# Shaping a minibinder for a Fiersviridae coat protein

The target is a coat protein from the Fiersviridae, a family of RNA bacteriophages. The site is a sheet of strands with neighboring loops, presenting basic, polar and nonpolar side chains to a 92-residue helical binder.

Target sequence: MPAQSSLTLNTKVYAPRGTQQGISTWALAGDTTFGGAVSQVTESVRGPLSDGNYATRWTVTVPKAALADTACVCAGGILGTARADIKLTFPANLTAAERQDFVDRVQALVALSVFDVSVATPEGSWS

Starting binder: GISEKMMKQLVEDYSKNLMELLLVLIEAAEELDDGKPVSKEQVLEFYEFLVPNYFEDMKPYWEKFYSKEDIKELKKLIKEEVLRRIDEYLNQ

A model of the two together, with the target as the first chain:
């Protein structure tokens, strides 16, 4: 069971905040890109469940806070929140090589330009 | 000082944000326990874990905009409102 260490996501360093009831959390404060409110990452790894599967779940929560230069006393308020919720389910009978291939495919998916465009533009694929 | 209307809006914003974070923890805990609903005691443990950490992490940001007295009142009102939303969640 590895100890928590900091996570670096897109040059942003999330510091460990501990584990409660099997869920590990990390936090980033002061992210000026989104106005400085706290961003949180969670991790849980579990299994096998009653259906014979392991489940891992990662979340990233990125709130957008108003800056003082928004000219309203709503400065410091939360304007909205971006959230990623990544749940990976895989059978307990996979070999280590098969689990590695599965996670490699997930990593490749999120690295695709079409994946980026679905959020950044945003724009979906079509044919 | 911030106005009563502005304080109410800030409390709404931050209580909603904290409740969203709390629900992430609750949902994860239910999945860890094969879908079994979390108890009130488990939810309150998450609250006691999450809220102090959140307040410490937000302190430098709040200090850019608000006085110490306003931050103290804001924290008090957020705690009350999150507990109220926890009660609503547990009673649905």

All structures and binding changes here are computed, not measured in a laboratory. Each round makes substitutions in the best design so far, called the reference, and they carry forward only if the result outranks it. Residues belong to the binder unless marked as the target's.

## Round 1: F49→Q/L50→P

In helix 2, F49 lies against target R17, G18, Q20 and T25, while L50 grazes target Q40. What do glutamine and proline do here?

They are predicted to weaken binding. Q49 keeps contact with target Q20 and hydrogen-bonds to the backbone of target R17. P50 only brushes target Q20, and a mid-helix proline probably disturbs the helix.

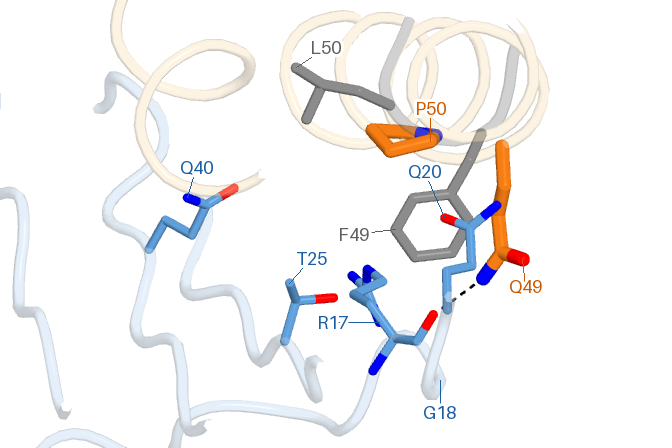
F49→Q/L50→P near target R17, Q20 and Q40, with old side chains gray, new ones orange and target residues blue. The close-ups each come from a single predicted structure, whose polar contacts are dashed; the text follows the consensus of the predictions, so the two can differ.

## Round 2: L21→M/V38→P

L21 in helix 1 rests on target Q40 and T61, and the binder's loop residue V38 has no lasting target contact. Does replacing them matter?

The prediction is essentially unchanged, so the reference stays. M21 retains target Q40 but not T61. Methionine may be a passable nonpolar stand-in, and P38 remains off the interface.

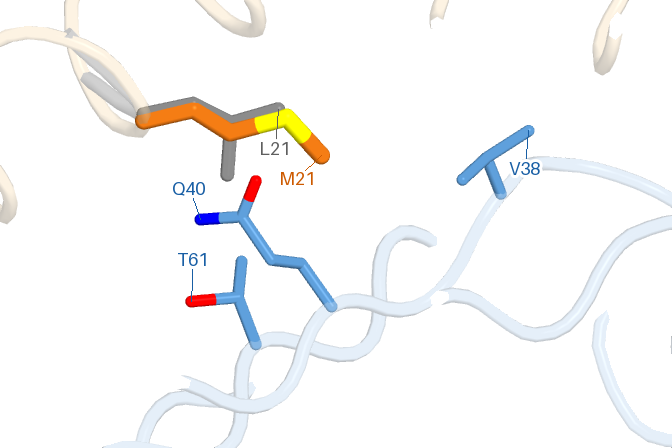
L21→M beside target V38, Q40 and T61.

## Round 3: F46→N/F65→V

Along helix 2, F46 covers target Q20, Q21 and I23, and F65 meets target L67, A75 and G76. How do smaller side chains fare?

The pair is disfavored by the calculation. N46 hydrogen-bonds to target Q21, and V65 scarcely reaches target A75. Lost aromatic packing at either position could be responsible.

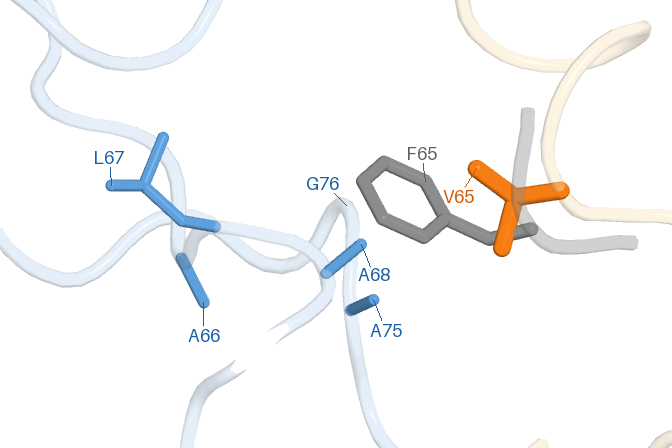
F65→V near target L67, A75 and G76.

## Round 4: Q42→S/F49→K

Q42 in helix 2 touches and hydrogen-bonds to target Q21, while F49 lies against target R17, G18, Q20 and T25. What follows from serine and lysine?

The design comes out about level in the prediction and is not kept. S42 preserves the hydrogen bonding, and K49 makes the same contacts as Q49 did. That points toward proline as the problem in round 1.

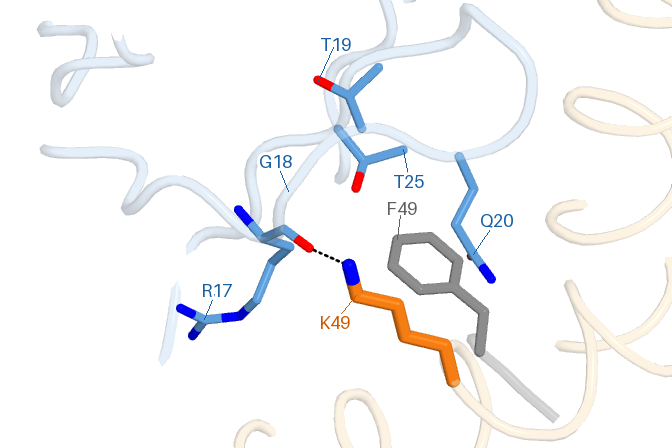
F49→K beside target R17, Q20 and T25.

## Round 5: E31→Y/D34→Y

E31 in helix 1 forms a salt bridge with target K87, and D34 in the following loop hydrogen-bonds to target S50. What if both become tyrosine?

The predicted effect is negative. Y31 contacts target A55, R57 and K87 and hydrogen-bonds to target T89 and the target L88 backbone, while Y34 meets target D51. These gains apparently cannot replace negative charge beside a basic patch.

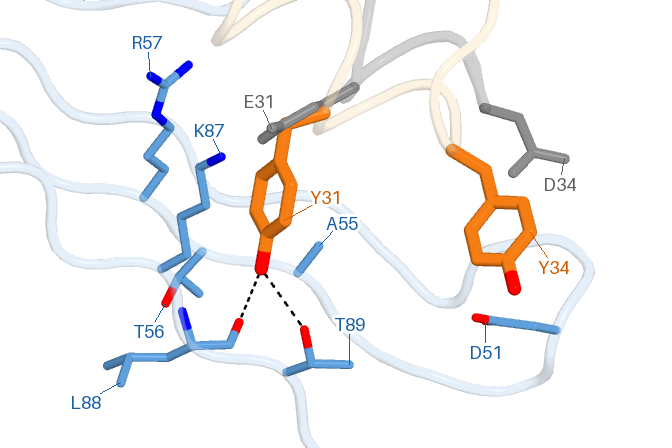
E31→Y/D34→Y among target D51, R57, K87 and T89.

## Round 6: A28→V/D34→E

A28 in helix 1 touches target I23, and D34 hydrogen-bonds to target S50. How does a little more bulk at each position play out?

It is predicted to strengthen binding, and this design becomes the reference. V28 reaches target R57 as well as I23, while E34 keeps the hydrogen bond and adds contact with target L49. Either may fill spare room, though contacts also rearrange around target I78.

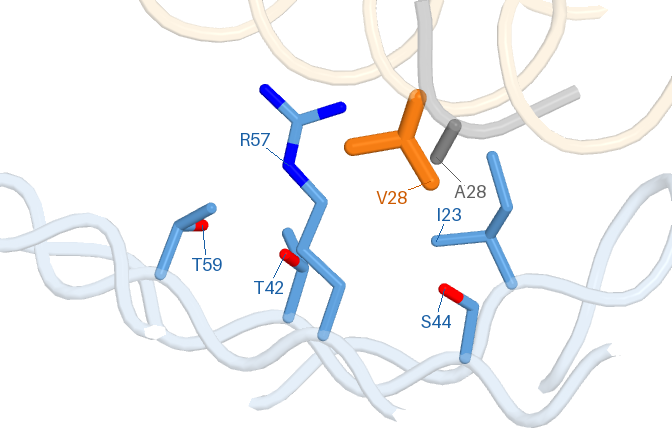
A28→V near target I23, S44 and R57.

## Round 7: L25→A/E27→D

In helix 1, L25 leans on target I23, and E27 forms salt bridges with target R57 and R83, close to the like charge of target D85. What does shortening both do?

The variant comes out behind in the prediction. A25 hardly reaches target I23, D27 retains target R57 but not R83, and the binder shifts position. Reduced reach is a plausible cause.

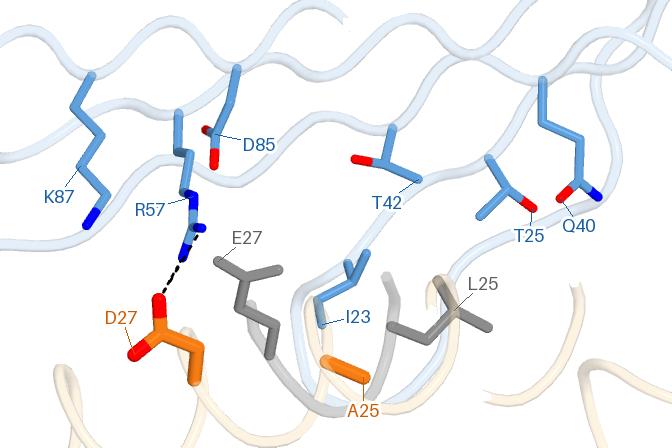
L25→A/E27→D near target I23, R57 and D85.

## Round 8: L21→W/D57→V

L21 now nestles among target V38, Q40 and T61, and D57 in helix 2 pairs with the charge of target R17. How do tryptophan and valine compare?

They are predicted to impair binding. W21 gains target A27 and a hydrogen bond to the target V38 backbone but leaves target T61. V57 touches target A29. The lost salt bridge, the bulky ring or both may be the cost.

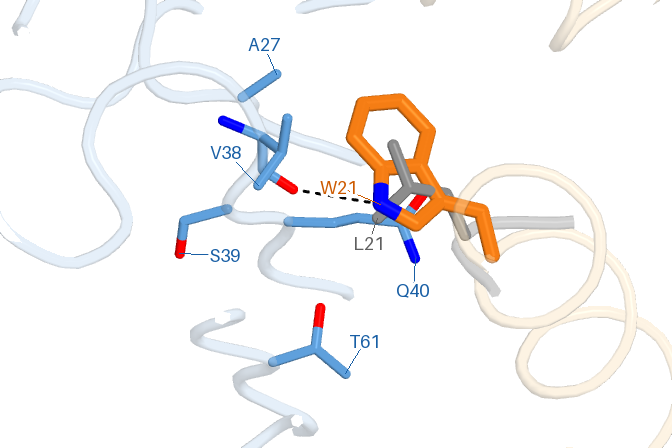
L21→W among target A27, V38, Q40 and T61.

## Round 9: L32→W/N53→Y

L32 in helix 1 sits against target I23, S44 and R46. N53 in helix 2 touches target R17 and hydrogen-bonds to its backbone. What happens with aromatic replacements?

The calculation strongly disfavors them. W32 retains only target R46. Y53 contacts target R17 and T25 but trades the backbone bond for one to target Q40. The rings may be too large to preserve the original fit.

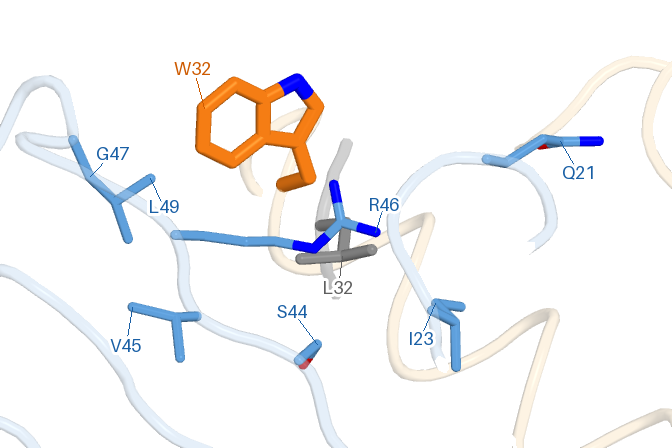
L32→W beside target I23, S44 and R46.

## Round 10: E34→Y/Y54→I

E34 touches target L49 and hydrogen-bonds to target S50, while Y54 in helix 2 rests on target V38. Where does this pair of substitutions land?

It comes out far behind in the prediction. Y34 and I54 keep the respective packing partners, but the bond to target S50 disappears, as in round 5. That loss may contribute, as may the smaller side chain at 54.

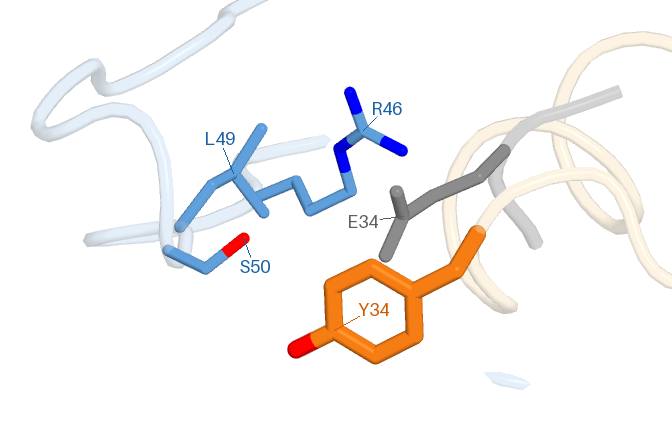
E34→Y near target R46, L49 and S50.

## Round 11: E27→P/F46→W

E27 pairs with target R57 and R83, and F46 covers target Q20, Q21 and I23. What do proline and a larger ring bring?

Binding is predicted to weaken. P27 has a backbone hydrogen bond to target R57 but no salt bridges, and W46 loses target I23. Both losses, along with proline strain in helix 1, are possible causes.

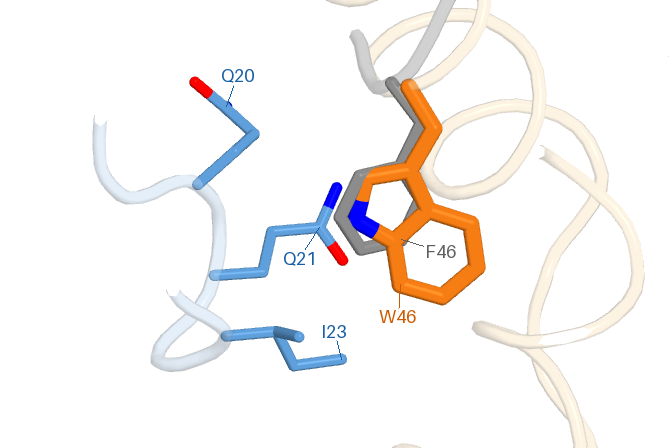
F46→W beside target Q20, Q21 and I23.

## Round 12: D13→N/E31→D

D13 in helix 1 touches target G77 and hydrogen-bonds to its backbone, while E31 now forms salt bridges with target R57 and K87. What comes of neutralizing one and shortening the other?

The pair is favored by the calculation and joins the reference. N13 touches target G77 without the hydrogen bond, D31 keeps the salt bridges, and E27 loses its bridge to target R57. These contacts do not explain the gain.

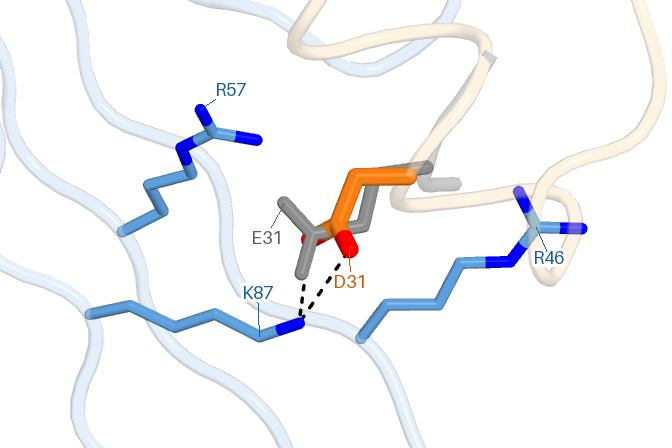
E31→D near target R46, R57 and K87.

## Round 13: E34→R/N53→V

E34 hydrogen-bonds to target S50, and N53 to the backbone of target R17. How do arginine and valine fare?

The predicted effect is strongly negative. R34 forms a salt bridge with target D51 and V53 still touches target R17, but the original hydrogen bonds vanish. Those may be worth more than the new charge pair.

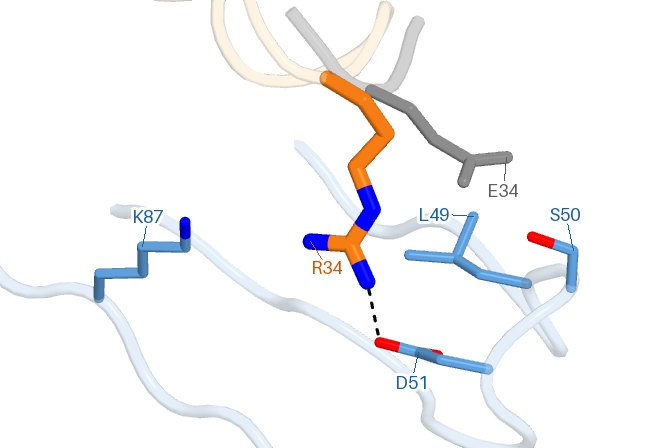
E34→R near target S50, D51 and K87.

## Round 14: V24→M/L25→R

In helix 1, V24 contacts target T59 and L25 contacts target I23. What do longer side chains, one of them charged, do here?

They are predicted to impair binding greatly. M24 adds target R83, and R25 hydrogen-bonds to target Q20, T25 and the target I23 backbone. However, V28 loses target R57, and L21 and Q42 lose backbone hydrogen bonds. Crowding or partial burial of a charge may outweigh the gains.

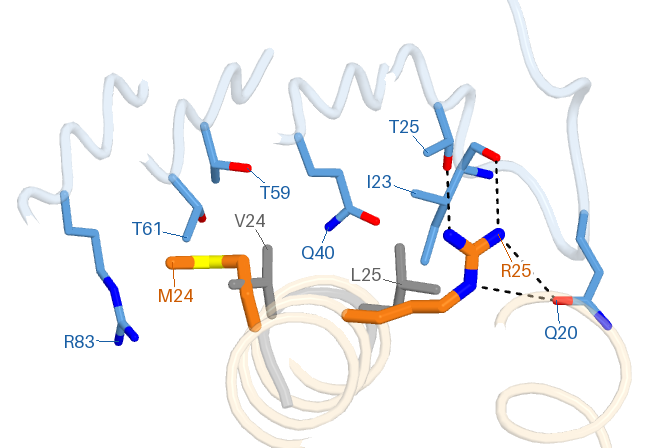
V24→M/L25→R among target Q20, I23, T59 and R83.

## Round 15: N17→T/E34→R

N17 in helix 1 touches target I78 and hydrogen-bonds to the target V38 backbone, while E34 bonds to target S50. What results from this combination?

The design falls far behind in the prediction. T17 keeps only target I78, L21 loses target V38, and R34 again trades target S50 for D51. Arginine is the suspect shared with round 13, although it is never tested alone.

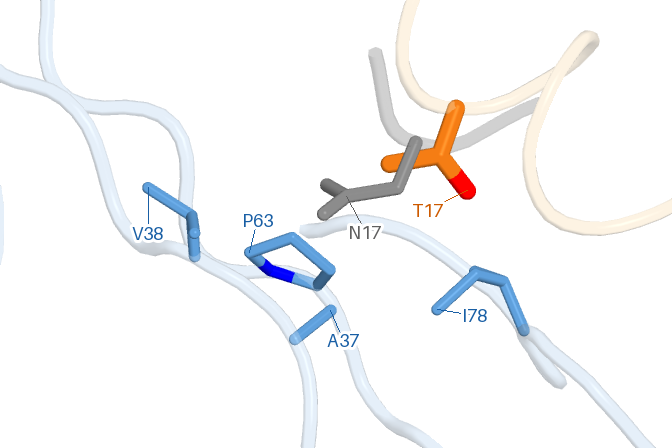
N17→T near target V38 and I78.

## Round 16: L21→K/E27→S

L21 sits among target V38, Q40 and T61, and E27 forms a salt bridge with target R83. What if they become lysine and serine?

Predicted binding weakens sharply. K21 touches only target Q40, and S27 hydrogen-bonds to target R57. Since methionine was tolerated with similarly sparse contact, the new charge at 21 or the lost salt bridge seems a likelier cause than packing alone.

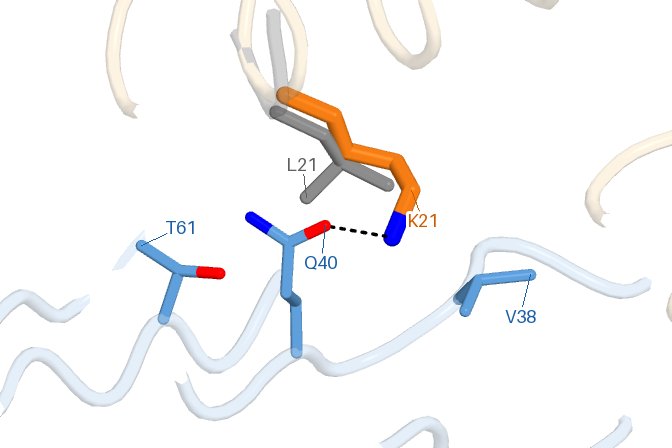
L21→K beside target V38, Q40 and T61.

## Round 17: D31→Y/D57→Q

D31 pairs with target R57 and K87, and D57 with target R17. How do neutral replacements compare?

They are heavily disfavored by the calculation. Y31 lies against target A55, R57 and K87. Q57 contacts target A27 through A29 and hydrogen-bonds to target R17 and the target A27 backbone. As rounds 5 and 8 also suggest, neutral contacts probably cannot replace these salt bridges.

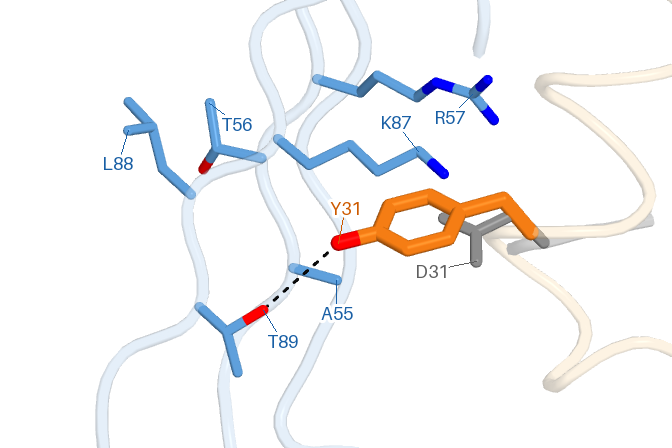
D31→Y among target A55, R57 and K87.

## The resulting design: D13→N/A28→V/E31→D/D34→E

The best design is that of round 12, which also carries the substitutions of round 6. It comes out far ahead of the start in the prediction, with a confidently modelled interface.

Final binder: GISEKMMKQLVENYSKNLMELLLVLIEVAEDLDEGKPVSKEQVLEFYEFLVPNYFEDMKPYWEKFYSKEDIKELKKLIKEEVLRRIDEYLNQ

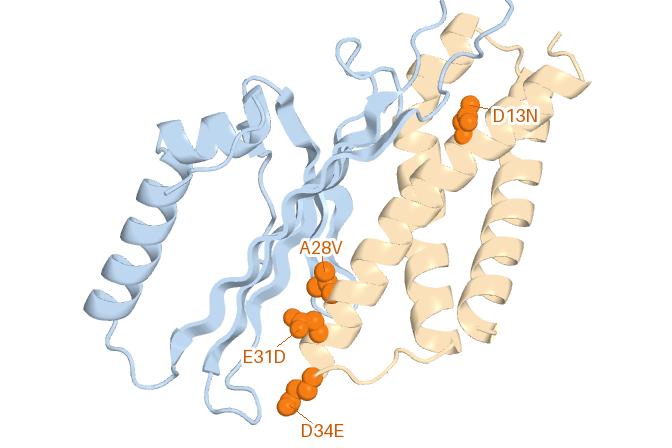
The whole final complex, with the target pale blue, the binder pale orange and side chains that differ from the start as orange spheres.

## What this target wants from a binder

Because substitutions come in pairs, preferences at single positions are inferences. The predictions favor acidic side chains facing the target's basic ones: E27 at target R83, D31 at target R57 and K87, and D57 at target R17. They also favor moderately sized nonpolar residues along helix 1, with L21 near target Q40, V24 on target T59, and L25, V28 and L32 around target I23, joined by F46 from helix 2.

The favored polar contacts are hydrogen bonds from E34 to target S50, and from N17 and N53 to the backbones of target V38 and R17, respectively. Positions 42 and 49 appear more tolerant.

The predictions argue against proline within the helices, positive charge at 21, 25 or 34, and large aromatic rings at 21, 31, 32, 34 or 53. Overall they favor small adjustments in size and chemistry over extra contacts won by displacing well-matched side chains.